The target was an antibiotic biosynthesis monooxygenase from Bacillaceae, possibly one domain of it: MFINQANFEGDKFNEDKIIEKIKNTIDQTKDVQGLLALECWKKKRNELVEYVLVTKWTTKKEFITWLSREEHVNEHKEMNKQEKQGISENRIFKKTIFQYEGVEVTEL

The starting binder was a nanobody, numbered here sequentially rather than by an antibody scheme: QVQLVESGGGSVQAGGSLRLSCAASGYLDDLGSVAWFRQAPGKGDERVAVILIEDSDTNYADSVKGRFTISQDNAKNTVYLQMNSLKPEDTALYYCASIDLSYDDPDDYNWGQGTQVTVSS

Computed backbone of the complex, before any changes:
Amino acid sequence: MFINQANFEGDKFNEDKIIEKIKNTIDQTKDVQGLLALECWKKKRNELVEYVLVTKWTTKKEFITWLSREEHVNEHKEMNKQEKQGISENRIFKKTIFQYEGVEVTEL
Amino acid sequence: QVQLVESGGGSVQAGGSLRLSCAASGYLDDLGSVAWFRQAPGKGDERVAVILIEDSDTNYADSVKGRFTISQDNAKNTVYLQMNSLKPEDTALYYCASIDLSYDDPDDYNWGQGTQVTVSS
């Protein structure tokens, strides 16, 4: 089992934009092969909010296949072009990614 | 973040062959996948081939199946696109893109600048 954890941290004022990003990501996972489970966690800290999107996959290959889908790559191409042309917006959140191998507790 | 540099483009007559190279500035083993895209004049981007680096599994667009072959050479940190039986409709800017799993945001794709392929009838 392969696990991808995406952490989104930002100012509480931008919480709705963070939620919108996560909802769009969840919509792009519909009917994807190898997706076993999907969880979203929230934490508040002072003036910050943190959302954590966890996706669980049968294999790393199926996750990489989903991540490598043609429409996703094309979206990032356009975003990176705008950033390089100086059409830069301050990011509304900081994104941090962690990846794990699933371990059955009963096998420890 | 890894940088990608394409090479091997050029002009060829229909029925000819070319081999494109996508050289990575780092280790291929740090990448999840490498894909070849093309952009023909007045058209959107098309992904022609993708290779998953860990097991070398490949997928092709229907328009190039049986004619194009994607491959990897981990010793040279390079991904190739062998293009055979070229047609005028294969004329495009060809570029590679990768997912860099060693980078903080693997959603942030690395892009090459591309290499031009021109196929004359």

The site lay mostly on the target's helices, from K61 to N80, with neighbouring strands contributing residues such as K95 and I97. It mixed lysines with hydrophobic side chains, including I64, L67 and V73. The nanobody met it with all three CDR loops and part of its framework. Structures and outcomes alike were computed, not measured, with each swap's effect judged from a predicted interface.

## Variant 1: position 105

D105→T, in CDR3, underperformed the starting design in silico. The aspartate had formed a salt bridge with target K95, which neutral threonine cannot do. That loss may have mattered here, but the variant had no reliable pose to inspect.

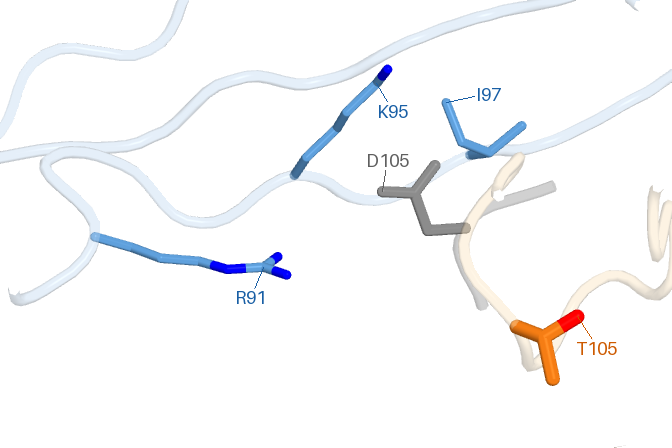
D105→T near target K95 and I97, laid onto the earlier pose, with the old side chain gray, the new one orange and target residues blue. Dashes in these pictures mark polar contacts in a single prediction; the text counts only contacts that most of the models share.

## Variant 2: position 52

In CDR2, L52→E also underperformed. Leucine had rested against target K61. Glutamate might seem a natural partner for lysine, but no dependable pose emerged, suggesting that nonpolar contact served this spot better than added charge.

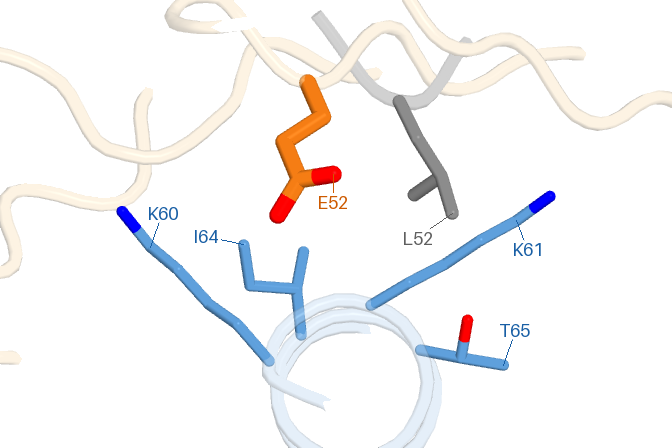
L52→E beside target K61, I64 and T65.

## Variant 3: position 57

The starting design outperformed D57→H in silico. This CDR2 aspartate had both lain against target K61 and paired with its charge. Histidine is mostly neutral and probably forfeited the salt bridge, though its placement was uncertain.

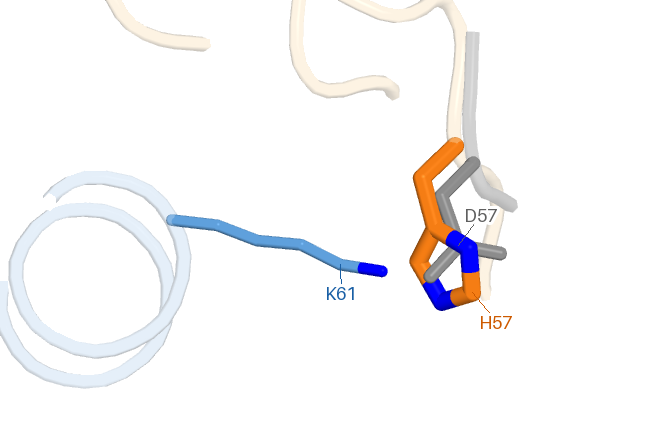
D57→H beside target K61.

## Variant 4: position 101

With L101→Y in CDR3, the binder underperformed. Leucine had made a hydrophobic contact with target I64. The variant could not be placed with confidence; perhaps the larger, rigid ring fitted that space poorly.

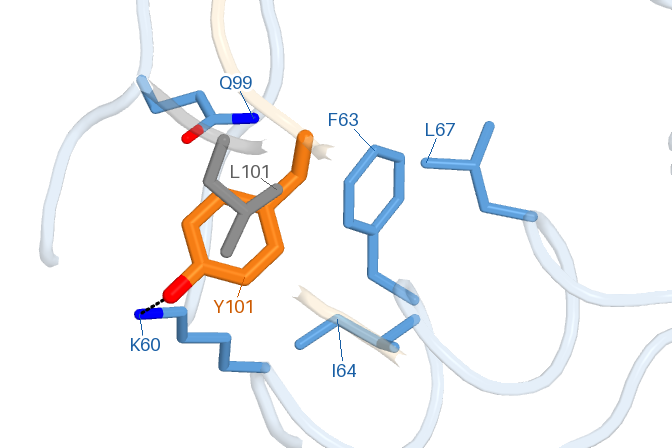
L101→Y among target F63, I64 and L67.

## Variant 5: positions 101, 104 and 107

The CDR3 combination L101→K/D104→N/D107→E underperformed in silico. It put a charge where leucine had met target I64, neutralized an aspartate that only grazed target I97, and lengthened one that contacted target H72, H76 and K95. No trustworthy pose resulted, and no single swap could be blamed.

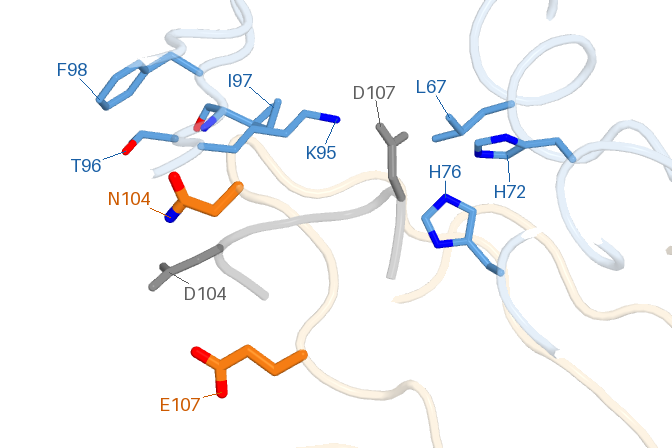
D104→N and D107→E, laid onto the earlier pose, near target H76, K95 and I97.

## Variant 6: position 32

G32→Y, in CDR1, underperformed the starting design. Glycine had only brushed target I64. A tyrosine may have crowded the helix, although the pose was too uncertain to show it.

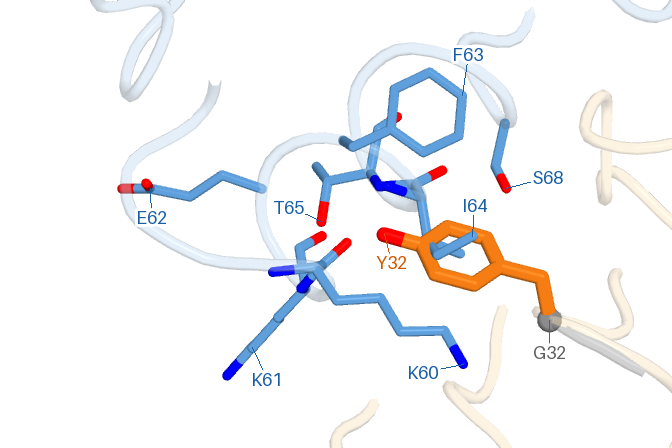
G32→Y, laid onto the earlier pose, near target K61, I64 and T65.

## Variant 7: position 55

Making the CDR2 swap D55→G left the binder underperforming in silico. Like binder D57, this aspartate had formed a salt bridge with target K61. Glycine removes the charge and loosens the backbone, and either could explain the lack of a settled pose.

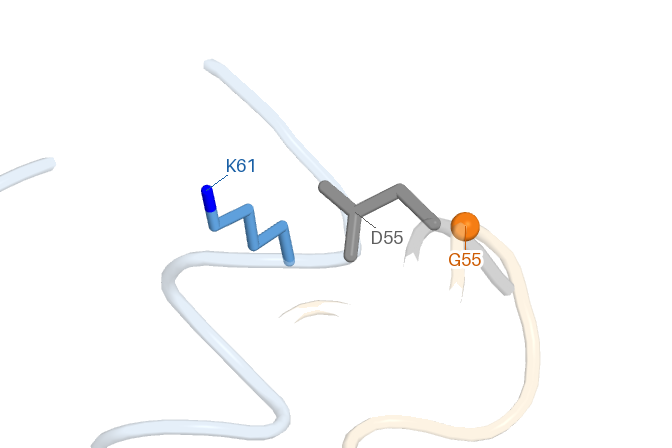
D55→G beside target K61.

## Variant 8: position 33

S33→F, in CDR1, outperformed the starting design in silico and became the best design so far. Serine had offered a hydrogen bond to target S68, whereas phenylalanine lay across target I64, L67 and S68. Covering this largely hydrophobic patch was probably worth more than the bond. Elsewhere, binder Y109 gained a hydrogen bond to target H72 and binder E54 a salt bridge with target K60, while binder D107 lost its contact with H72.

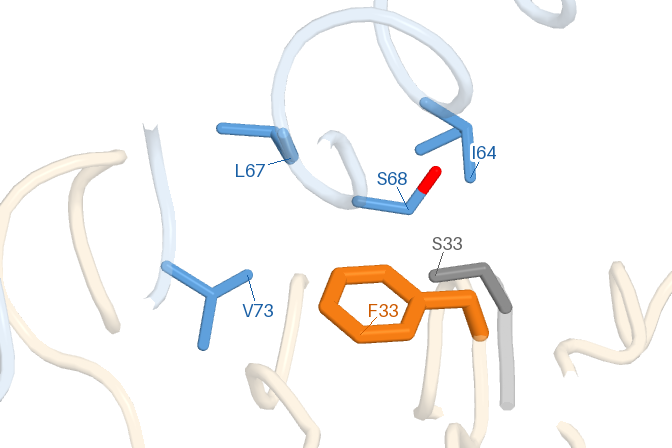
S33→F against target I64, L67 and S68.

## Variant 9: position 101

On the new F33 background, L101→Q underperformed. Glutamine hydrogen-bonded to target K60 and, through its backbone, to target Q99, but gave up leucine's packing on target I64. Other contacts shifted too, with binder D104 reaching target N4 and F63 and binder F37 leaving target E70. The new polar bonds apparently did not repay the losses.

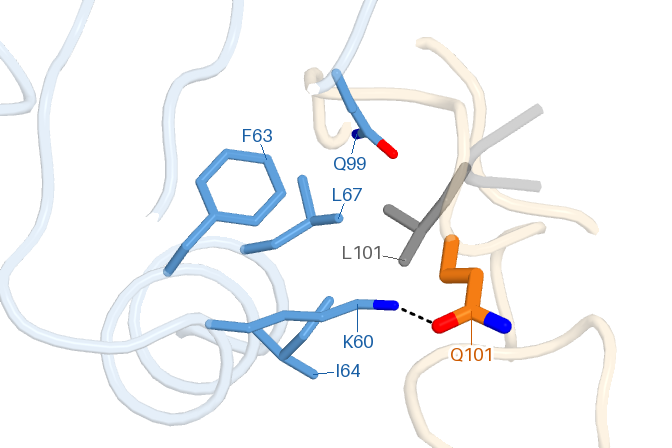
L101→Q near target K60, I64 and Q99.

## Variant 10: position 104

D104→E performed about level with the best design so far and was not kept. A glancing contact with target I97 became a backbone-to-backbone hydrogen bond, while binder W111 lost its packing on target V73. The new bond did not use the longer side chain, which seemed to add little.

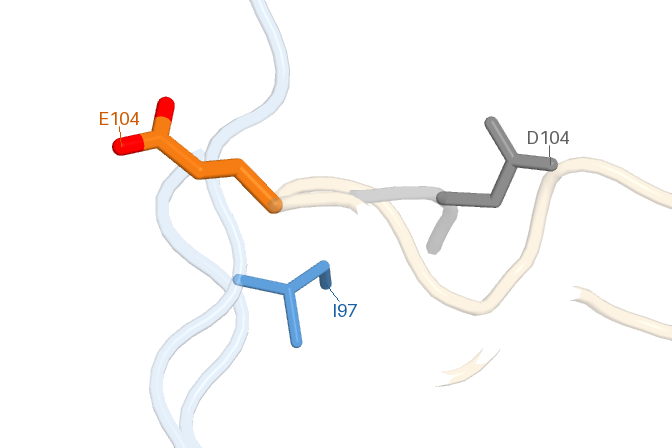
D104→E beside target I97, with the old binder laid onto the new pose.

## Variant 11: positions 33, 102 and 105

F33→Y/S102→F/D105→I underperformed by a wide margin in silico, with no credible pose. It added a hydroxyl to the ring covering target I64 and L67, placed bulk where serine had no steady contact, and removed the salt bridge with target K95. Their separate effects could not be untangled.

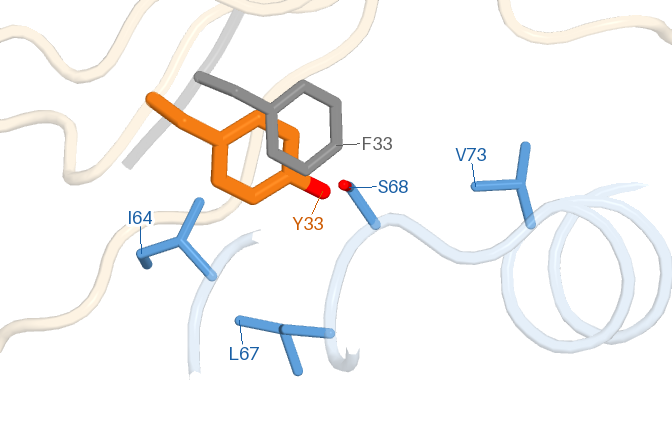
F33→Y near target I64, L67 and S68.

## Variant 12: positions 50, 52 and 57

The best design so far greatly outperformed V50→T/L52→I/D57→K, all in CDR2. Valine had scarcely reached target S68, while leucine and aspartate both contacted target K61. Putting a positive charge opposite that lysine was a plausible cause, but the swaps came together and gave no reliable pose.

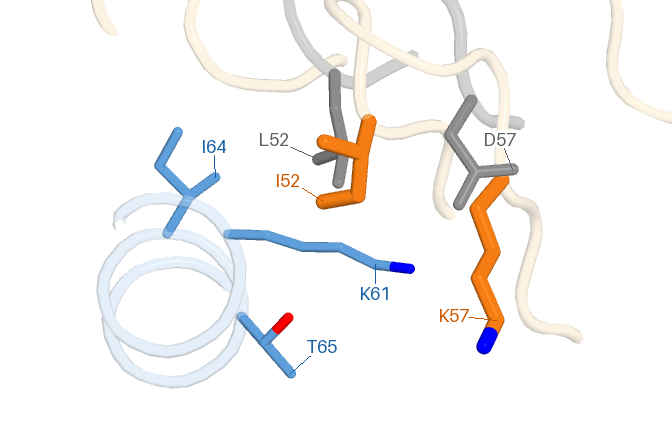
L52→I and D57→K near target K61, I64 and T65.

## Variant 13: position 101

L101→I made little difference in silico, so leucine stayed. Isoleucine kept the packing on target I64, although binder E54 lost its salt bridge with target K60. Alongside the tyrosine and glutamine results, this suggested a preference for a medium-sized aliphatic side chain.

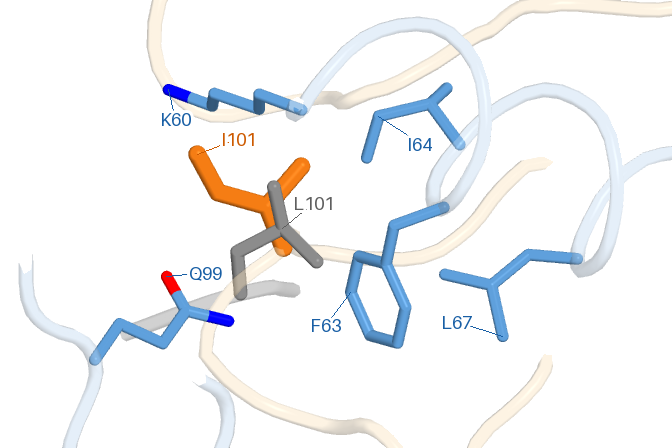
L101→I among target F63, I64 and L67.

## Variant 14: position 33

F33→I underperformed severely. The ring had spanned target I64, L67 and S68, and its replacement yielded no convincing pose. Isoleucine is also hydrophobic, so phenylalanine's reach and flat shape probably mattered as well.

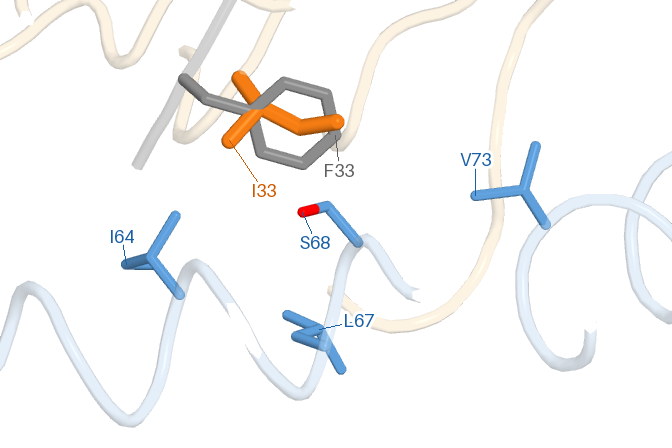
F33→I near target I64, L67 and S68.

## Variant 15: position 104

With D104→G, performance was essentially unchanged, and the swap was dropped. The slight contact with target I97 gave way to a hydrogen bond between the glycine backbone and that of target T96, and binder W111 again left target V73. Since lengthening and removing it were both tolerated, this side chain appeared unimportant.

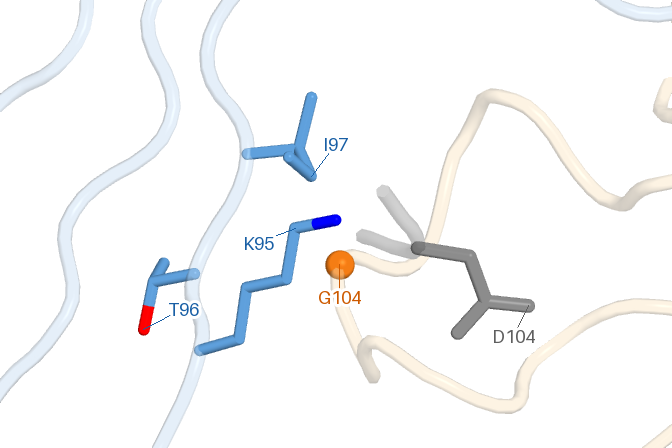
D104→G beside target T96 and I97.

## Variant 16: position 52

Adding L52→Y to the F33 design outperformed it in silico, giving a new best design so far. Leucine had packed only on target K61; tyrosine extended over K61, I64, T65 and S68 and hydrogen-bonded to S68. A broad ring with a polar tip seemed to suit this mixed surface in a way glutamate had not. The gain came despite binder E54 parting from target K60 and binder W111 from target V73.

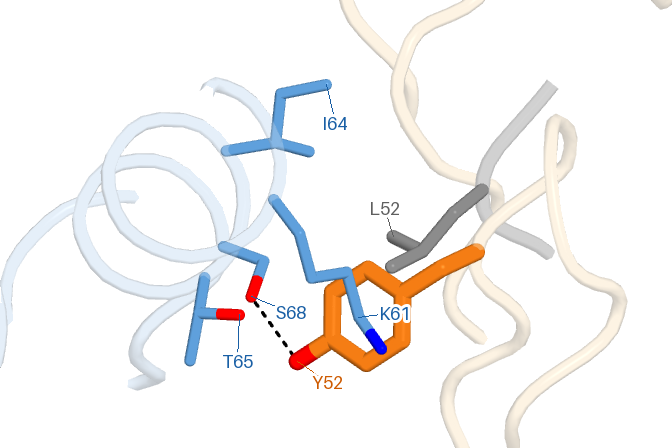
L52→Y along target K61, I64, T65 and S68.

## Variant 17: position 109

Y109→F, in CDR3, underperformed the F33/Y52 design. The ring still sat against target H72, V73 and H76, and now also L67, but the hydrogen bonds to H72 and the L67 backbone were gone. Only the hydroxyl had been removed, pointing to those bonds as the likely difference.

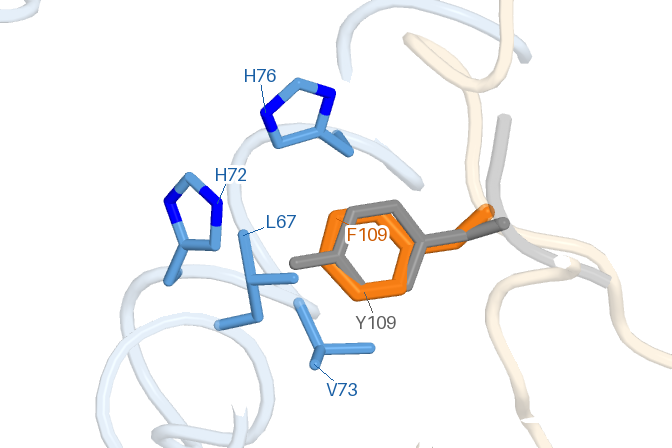
Y109→F among target L67, H72, V73 and H76.

## Variant 18: positions 32, 105 and 107

G32→A/D105→T/D107→N outperformed the best design so far in silico, and all three swaps were kept. Alanine packed on target I64, which glycine had only brushed. Asparagine traded contact with target H76 and a salt bridge with K95 for packing on I97. Binder L101 also reached target L67 and binder W111 regained target V73, while binder P106 left I97.

D105→T had underperformed alone, but by now D105 only grazed target K95, so there may have been less to lose; threonine merely skimmed target I97. No one swap could be credited.

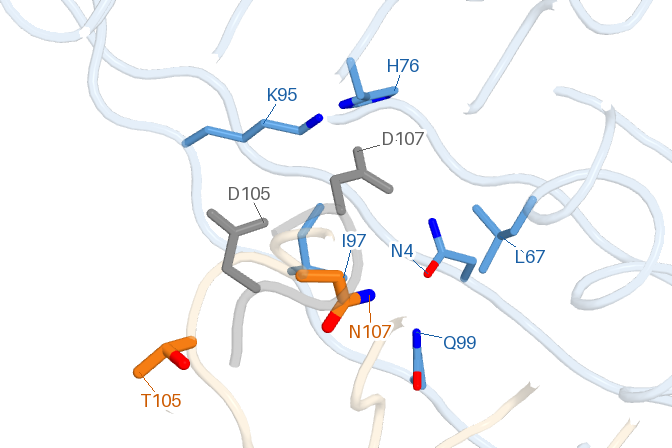
D105→T and D107→N near target H76, K95 and I97.

## What the target wants

The best design overall carried G32→A/S33→F/L52→Y/D105→T/D107→N: QVQLVESGGGSVQAGGSLRLSCAASGYLDDLAFVAWFRQAPGKGDERVAVIYIEDSDTNYADSVKGRFTISQDNAKNTVYLQMNSLKPEDTALYYCASIDLSYDTPNDYNWGQGTQVTVSS

It far outperformed the start in silico, though its predicted interface was only moderately confident and real binding remained unknown.

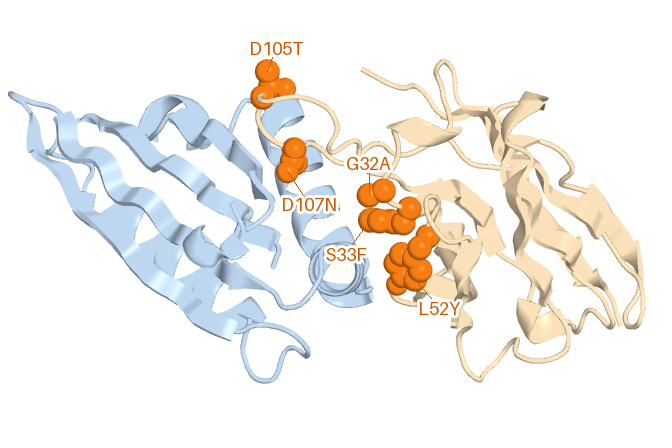
The final complex, with the target pale blue, the binder pale orange and side chains that differ from the start as orange spheres.

The predictions favored covering the target's I64, L67 and S68 with well-fitted side chains: phenylalanine at binder position 33, tyrosine at 52, and leucine or isoleucine at 101, with a small residue at 32. They also favored binder D55 and D57 opposite target K61, and tyrosine at 109 for both its ring and its hydroxyl. Framework residues F37, D45, R47, Y95 and W111 contacted the target from S68 to N80 but were never varied. Binder position 104 was tolerant, and the final design managed without salt bridges to target K95.

The predictions argued against tyrosine at binder positions 32 or 101, glutamine at 101, isoleucine at 33, glutamate at 52, and removing the negative charge at 55 or 57.